Reshaping a minibinder against a bacterial cytosolic protein

The target is a bacterial cytosolic protein, or possibly one domain of it. Its site is a helical surface where aliphatic and aromatic side chains lie among polar and charged ones.

Target sequence: MMTTNGGGLSSSQQKVLESLTALTIAQSFSQLIDDEINQIKKMYNEKKKKFGKNWEDAQKAGKAVGEDLSVNGVLNALDEGQVNESSMVREPEQMISAKERQLSTIGSSVSNYIMRVRLSINEIVDKDQVLASQIGGLL

Starting minibinder, 69 residues: DDDEEEAEELFEEAQEEMEESDDEEAIYRVFLRFLKSLLRNPNLSADTITYYIPSLMPSFASLAISSSS

Predicted structure:
Amino acid sequence: MMTTNGGGLSSSQQKVLESLTALTIAQSFSQLIDDEINQIKKMYNEKKKKFGKNWEDAQKAGKAVGEDLSVNGVLNALDEGQVNESSMVREPEQMISAKERQLSTIGSSVSNYIMRVRLSINEIVDKDQVLASQIGGLL
Amino acid sequence: DDDEEEAEELFEEAQEEMEESDDEEAIYRVFLRFLKSLLRNPNLSADTITYYIPSLMPSFASLAISSSS
């Protein structure tokens, strides 16, 4: 049995304290991952805001080249090249939304893993309930 | 395909860096950096990224083993 200098914590007290520290670390990690996911979603949402303007710019460029065409004539020419509202706006927006759903799935997987860790830690704390109350009062 | 290979290479690099690290905080930082790199790659699936989560959380894995006793 090793000696302790100045501390005086039992093996059970130290295990509970380590468990509470680990819970704090796990929750901090989960929050940092959520923050990263939210930053990535914000970036995707900024890209979505640009699709409408990109479509407007494409129409203006097409009109500049096809000056003798009507507005509908320019739109039809662009559509023949598969440059239209669907390809420039709707489809890219749908792709981004699908990616955001995938990111949410990953966030849920991290949260689920952290929840399993928390349940394991709570089982340890529940078994040493008197000791956990004493440590909780000191923290 | 090529992105999954890159993820595995990044994982191996992270494992080496974690093995060289002196403390748990450094290990957490390396693991977090790796996972953030995967999250920012739009070509990786959620399944691929999720595969690495338990493998790269050594403190959580160690705690789960300890707490299961």
């Amino acid at each position: 049995m090793m000696t302790t200098n100045g501390g005086g914590l039992s093996s059970s007290q130290q295990k509970v304290l380590e468990s509470l520290t680990a819970l704090t670390i796990a929750q901090s990690f989960s929050q940092l991952i959520d923050d990263e996911i939210n930053q990535i979603k914000k970036m995707y949402n900024e890209k979505k805001k640009k699709f409408g303007k990109n479509w407007e710019d494409a129409q203006k460029a097409g009109k500049a080249v096809g000056e003798d065409l009507s507005v509908n004539g320019v739109l039809n020419a662009l559509d023949e090249g598969q440059v239209n509202e669907s390809s420039m706006v709707r489809e890219p927006e749908q792709m981004i939304s699908a990616k955001e759903r995938q990111l949410s799935t990953i966030g849920s997987s991290v949260s689920n893993y952290i929840m399993r860790v928390r349940l394991s830690i709570n089982e340890i704390v529940d078994k040493d309930q008197v000791l956990a109350s004493q440590i909780g009062g000191l923290l | 395909d090529d992105d999954e290979e890159e993820a595995e290479e990044l994982f191996e690099e992270a494992q080496e860096e974690m093995e060289e690290s002196d403390d748990e905080e450094a290990i957490y930082r390396v693991f977090l950096r790796f996972l953030k790199s995967l999250l920012r790659n739009p070509n990786l699936s959620a399944d691929t990224i999720t595969y690495y989560i338990p493998s790269l959380m050594p403190s959580f894995a160690s705690l789960a083993i300890s707490s299961s006793s």

Every structure and binding outcome here is a computer prediction, with nothing measured. Each mutant is built on the best design so far, called the parent, and compared with it.

At the start, the binder's helix 2 lays F31, L32, L35 and L39 along a strip that includes target F29 and I33, while binder R40 forms a salt bridge with target E36. The following loop makes backbone hydrogen bonds to target K99, and helix 3 meets target I106, V110 and Y113.

Once F31->Y + P58->E is made, the predicted interaction with the target is undermined. In the parent, binder F31 rests against target F29, while P58 in helix 3 has no steady partner. The mutant cannot be placed reliably on the target, so contacts cannot tell us which replacement is responsible. The parent stays.

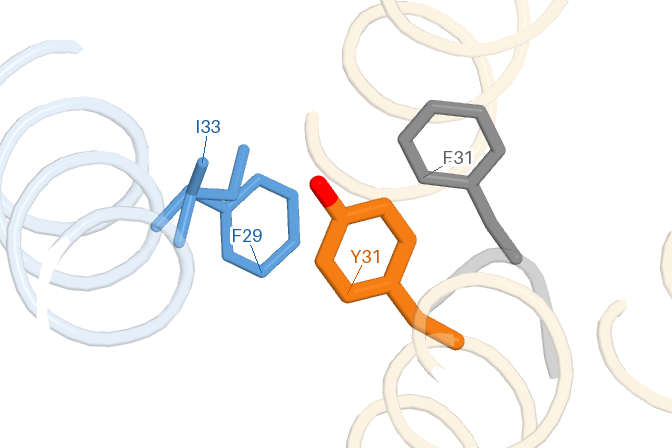
F31->Y beside target F29 and I33, with the old side chain gray, the new one orange and target residues blue. Each close-up shows one of several predicted models, with close polar atoms joined by dashes; a bond that most other predictions lack is treated as absent in the text.

With Y28->G + P54->I, binding is expected to increase greatly, and this mutant becomes the parent. In helix 2, Y28 lay against target I25, whereas glycine only grazes target L32. In helix 3, P54 hardly reached target Y113, whereas isoleucine packs against it. The pose shifts: binder M18 and I27 gain target F29, binder F31 gains target I33, and binder L32 leaves its hydrophobic partners. Removing a bulky ring may let the helices resettle while isoleucine adds nonpolar contact, but the two effects cannot be separated.

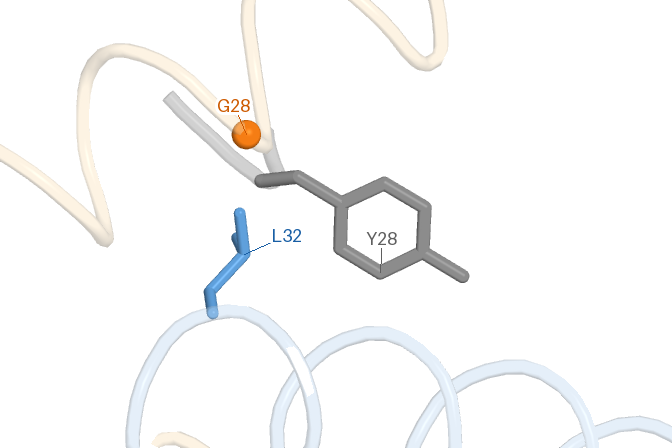
Y28->G near target L32, with the old binder laid onto the new pose.

With L32->K, the binder is predicted to grip the target about the same, and the parent is kept. Binder L32 in helix 2 now only brushes target E36, and lysine finds no lasting partner, although binder F31 gains target L32. A position this marginal apparently tolerates a charge.

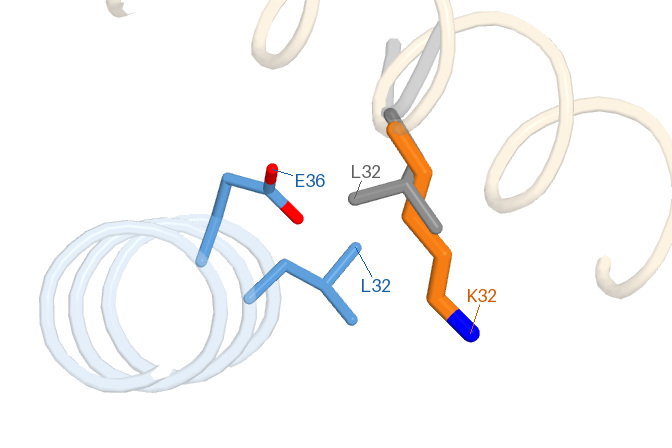
Binder L32->K with target L32 and E36.

Mutant F60->V behaves as a compromised binder in the prediction and is dropped. In helix 3, F60 spans target S19, A22, L23, A26, Y113 and V117. Valine keeps only Y113, and binder P58 loses target A26. The small branched side chain probably cannot fill the space the ring occupied.

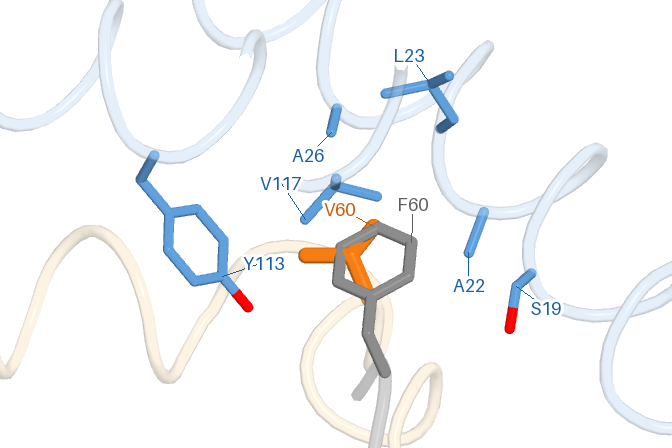
F60->V among target S19, A22, L23, A26, Y113 and V117.

With M18->Q + F60->E in place, the binder is predicted to underperform the parent by a wide margin. In helix 1, glutamine gives up methionine's contact with target F29. Glutamate trades the ring's broad packing for a backbone hydrogen bond to target S19. Some contacts appear elsewhere, but the salt bridge from binder R40 to target E36 goes. Both replacements put polar groups where nonpolar ones packed, and either could be costly.

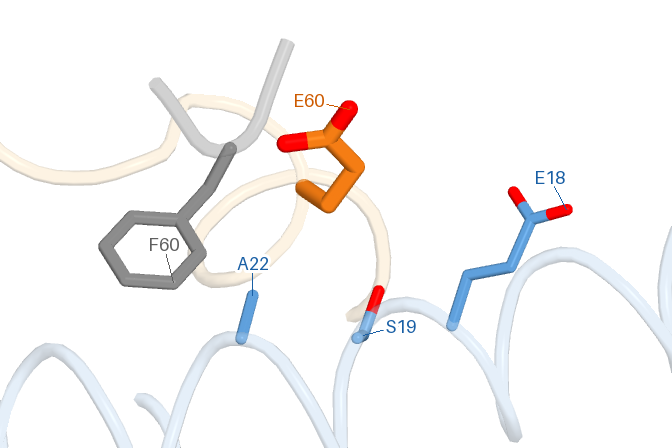
F60->E near target E18, S19 and A22, with the old binder laid onto the new pose.

As a mutant of the parent, F60->I is a weaker predicted binder. Isoleucine touches target F29 in place of the ring's partners, and binder P58 loses target A22 and A26. Taken with valine, this suggests that being hydrophobic is not enough here: size or flatness also matters.

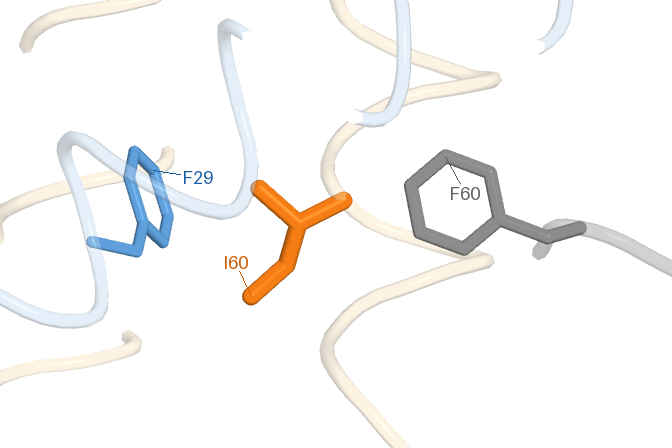
F60->I beside target F29, with the old binder laid onto the new pose.

Once M18->R + I27->L is made, the modelled interaction is severely undermined. Binder M18 in helix 1 and I27 in helix 2 both lean on target F29, and neither new side chain holds a contact. Uncovering that ring is a plausible cause, whether through arginine's charge, leucine's different branching or both.

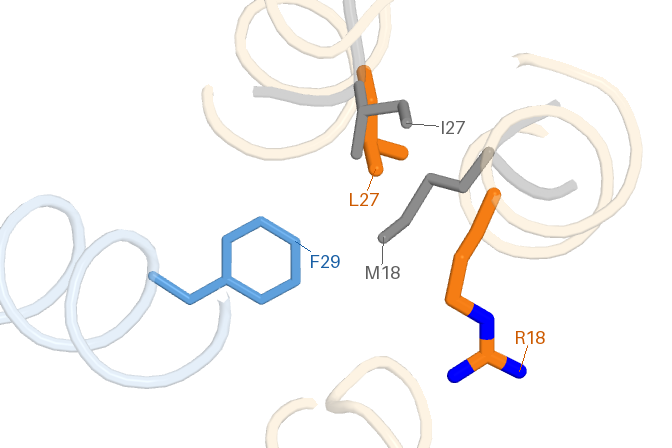
M18->R + I27->L around target F29.

With L35->K, binding is expected to fall far below the parent's. L35 in helix 2 sits against target L32 and I33, and the lysine mutant has no dependable pose. The likely reason is the cost of taking a charge out of water and placing it among hydrocarbon side chains.

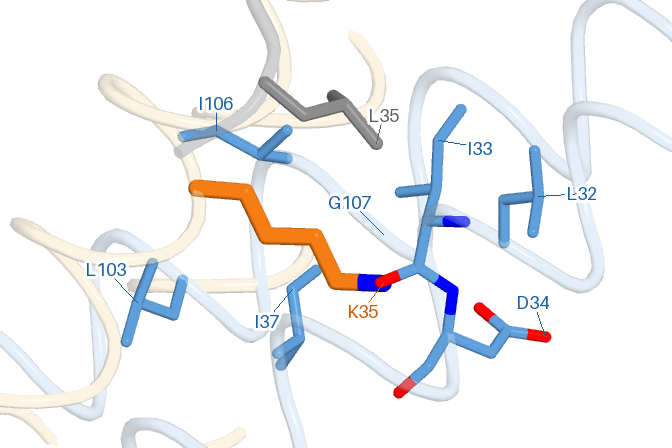
L35->K with target L32, I33, D34, I37, L103, I106 and G107, the mutant laid onto the earlier design's pose.

With L44->R, the binder is predicted to grip the target less well. This loop residue makes a backbone hydrogen bond to target Q102 with either side chain. Nearby, however, binder L39 loses its backbone bond to target K99 and its packing with target L103. Leucine may act indirectly, by supporting the end of helix 2.

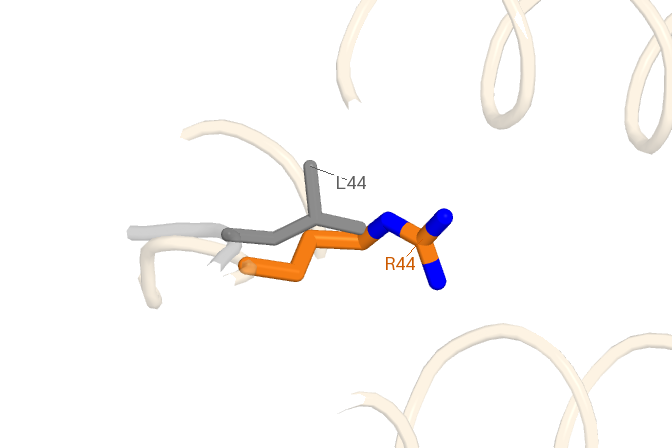
L44->R, with no target residue close enough to be drawn.

Mutant L63->K is computed to be a poorer binder. L63 in helix 3 touches target S19 and I121, while lysine engages nothing steadily. Binder F60 gains target F29 as binder M18 and I27 lose it, so the effect seems to spread across the interface.

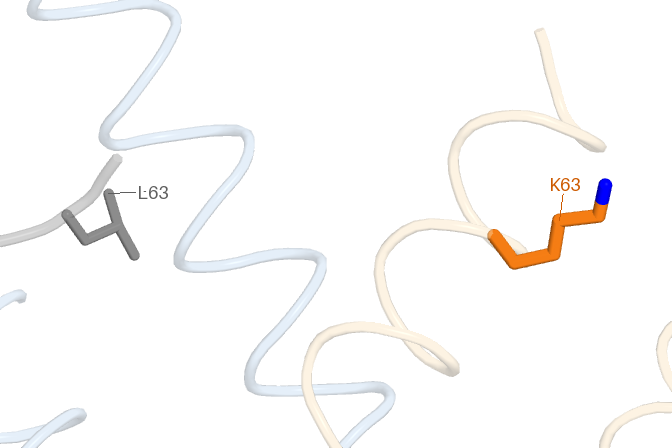
L63->K, with the old binder laid onto the new pose and no target residue close enough to be drawn.

With P58->E in place, the binder is predicted to outperform the parent, and the replacement is carried forward alongside G28 and I54. In helix 3, proline lay against target A22, I25 and A26. Glutamate instead lies against target Y113 and hydrogen bonds to it. Binder F31, A46 and T50 gain target L32, T105 and S109 respectively, while binder M57 and F60 shed some contacts. A carboxylate suits a tyrosine hydroxyl, and removing proline may also relax the helix. The earlier setback with this replacement may thus reflect its companion F31->Y, or the different parent.

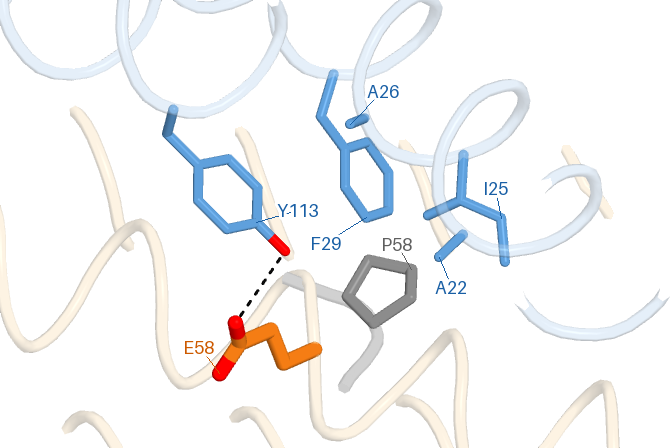
P58->E with target A22, I25, A26, F29 and Y113.

As a mutant of this new parent, L44->I + M57->W is a much weaker predicted binder. The loop keeps its backbone bond to target Q102. In helix 3, tryptophan retains methionine's contacts with target A26 and Y113 but exchanges F29 for I25, and binder F31 and L35 both lose target L32. The rigid ring may crowd the interface, though the loop replacement could also contribute.

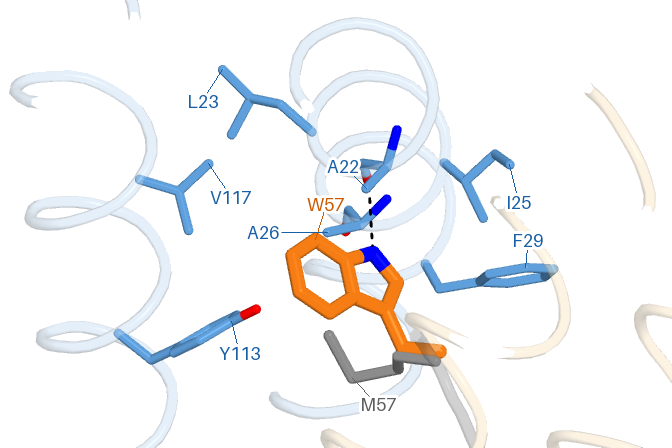
M57->W among target A22, L23, I25, A26, F29, Y113 and V117.

Once L39->S + L44->M is made, the predicted interaction is badly weakened. In the parent, L39 of helix 2 reaches target E36, I40, L103 and I106 and makes a backbone bond to K99, while binder L44 bonds to target Q102. No trustworthy pose emerges for the mutant. Serine is probably too small and polar to bridge these target helices, but its effect is not isolated.

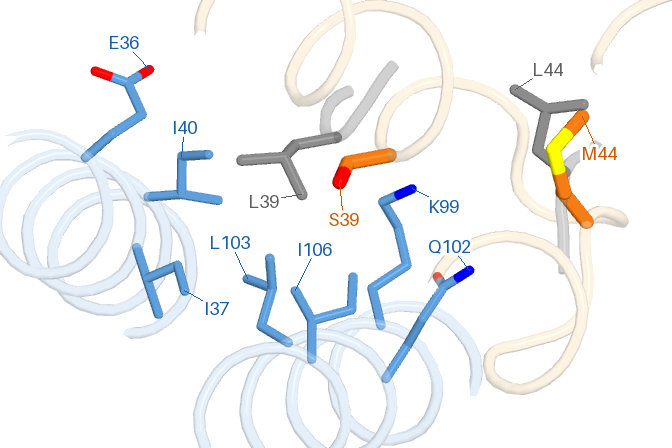
L39->S + L44->M with target E36, I37, I40, K99, Q102, L103 and I106.

With N41->G + A46->L, binding is expected to decrease. In the loop, glycine loses the backbone hydrogen bond that asparagine made to target K99. In helix 3, leucine meets the same target T105 and I106 as alanine, while binder L39 loses target L103 and I106. A looser loop or the added bulk could be responsible.

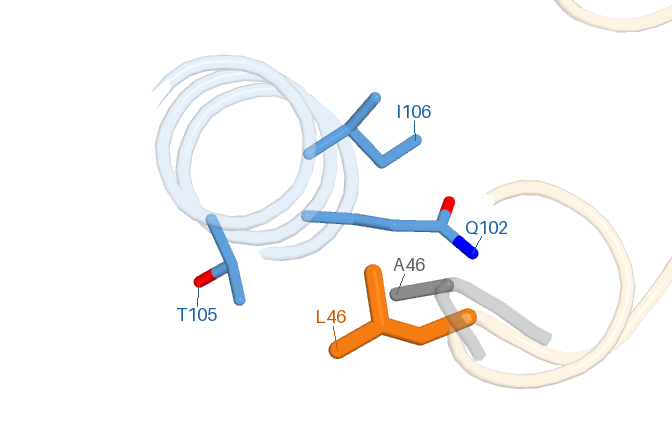
A46->L beside target Q102, T105 and I106.

With I49->T + T50->W, both in helix 3, the binder has a poorer predicted grip. Threonine keeps isoleucine's contact with target I106, and tryptophan extends position 50 from target S109 to V110 and Y113 as well. Binder A46 trades target T105 for Q102. These contacts do not explain the decline, a reminder that touching more residues need not help.

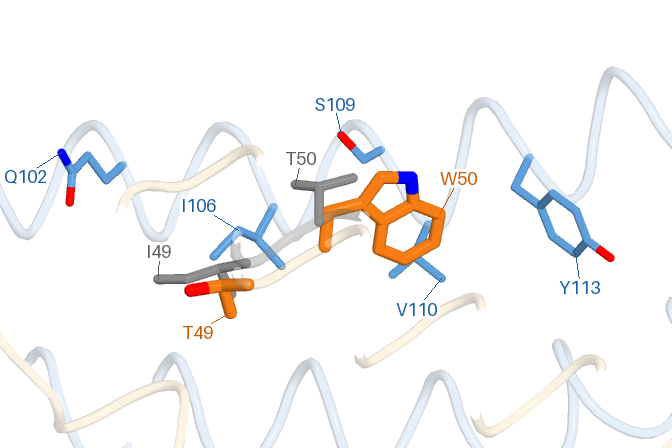
I49->T + T50->W with target Q102, I106, S109, V110 and Y113.

Mutant T50->L + I53->M behaves as an impaired binder in the model. Position 50 keeps target S109, position 53 keeps target I33, and both add target I106. In helix 2, however, binder I27 loses target F29 and binder F31 loses target L32. Longer side chains on helix 3 may come at the neighbouring helix's expense.

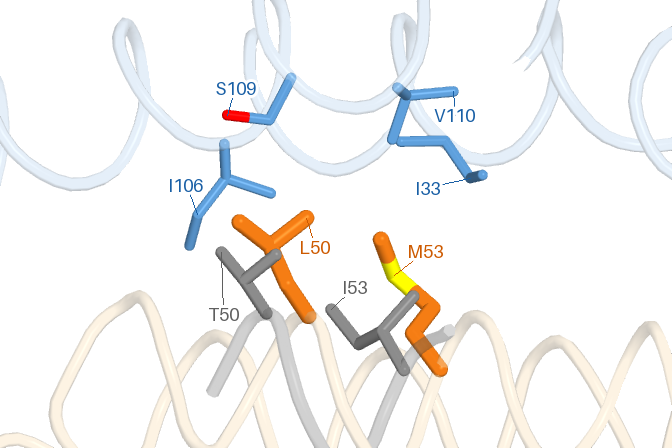
T50->L + I53->M with target I33, I106, S109 and V110.

With F31->W in place, the binder is predicted to underperform the parent. Both rings contact target F29, L32 and I33 from helix 2, but with tryptophan, binder M18 and I27 lose target F29. The larger ring appears to displace its neighbours without finding new partners.

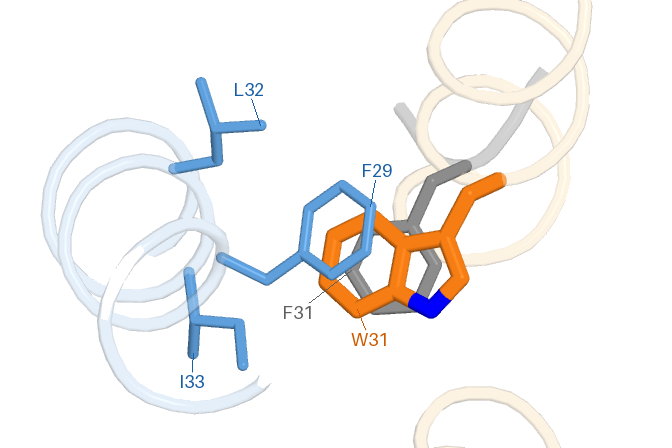
F31->W against target F29, L32 and I33.

The best design overall carries Y28->G + P54->I + P58->E. It is predicted to bind far better than the starting design, and its interface is modelled with confidence.

Final sequence: DDDEEEAEELFEEAQEEMEESDDEEAIGRVFLRFLKSLLRNPNLSADTITYYIISLMESFASLAISSSS

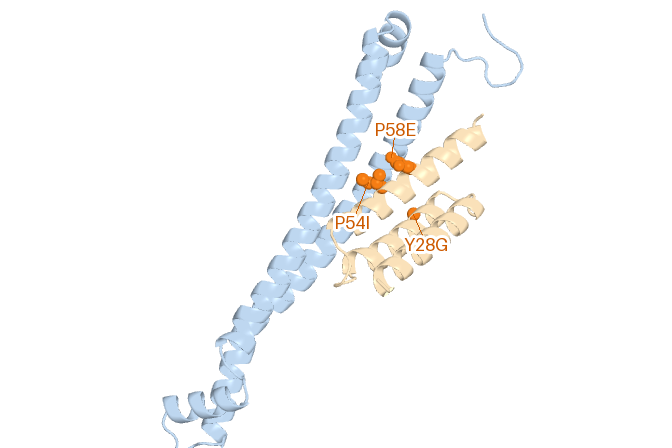
The whole final complex, with the target pale blue, the binder pale orange and side chains that differ from the start as orange spheres.

The predictions favor a closely fitted hydrophobic face over target F29, L32 and I33, built from binder M18, I27, F31, L35, I53 and M57. They prefer phenylalanine to smaller branched residues at binder position 60, which ends up against target I25 and F29. Further along, binder L39 bridges target I40, L103 and I106, binder R40 pairs with target E36, and the loop makes backbone bonds to target K99 and Q102. The favored additions are glycine at 28 together with isoleucine at 54, and glutamate at 58, the latter two engaging target Y113.

The predictions disfavor positive charge in place of binder leucines 35, 44 and 63, though it is tolerated at 32. They also disfavor extra bulk at 31 and, on the less certain evidence of paired replacements, at 46, 50 and 57. Above all, they favor nonpolar side chains sized to fit without pushing their neighbours off the target.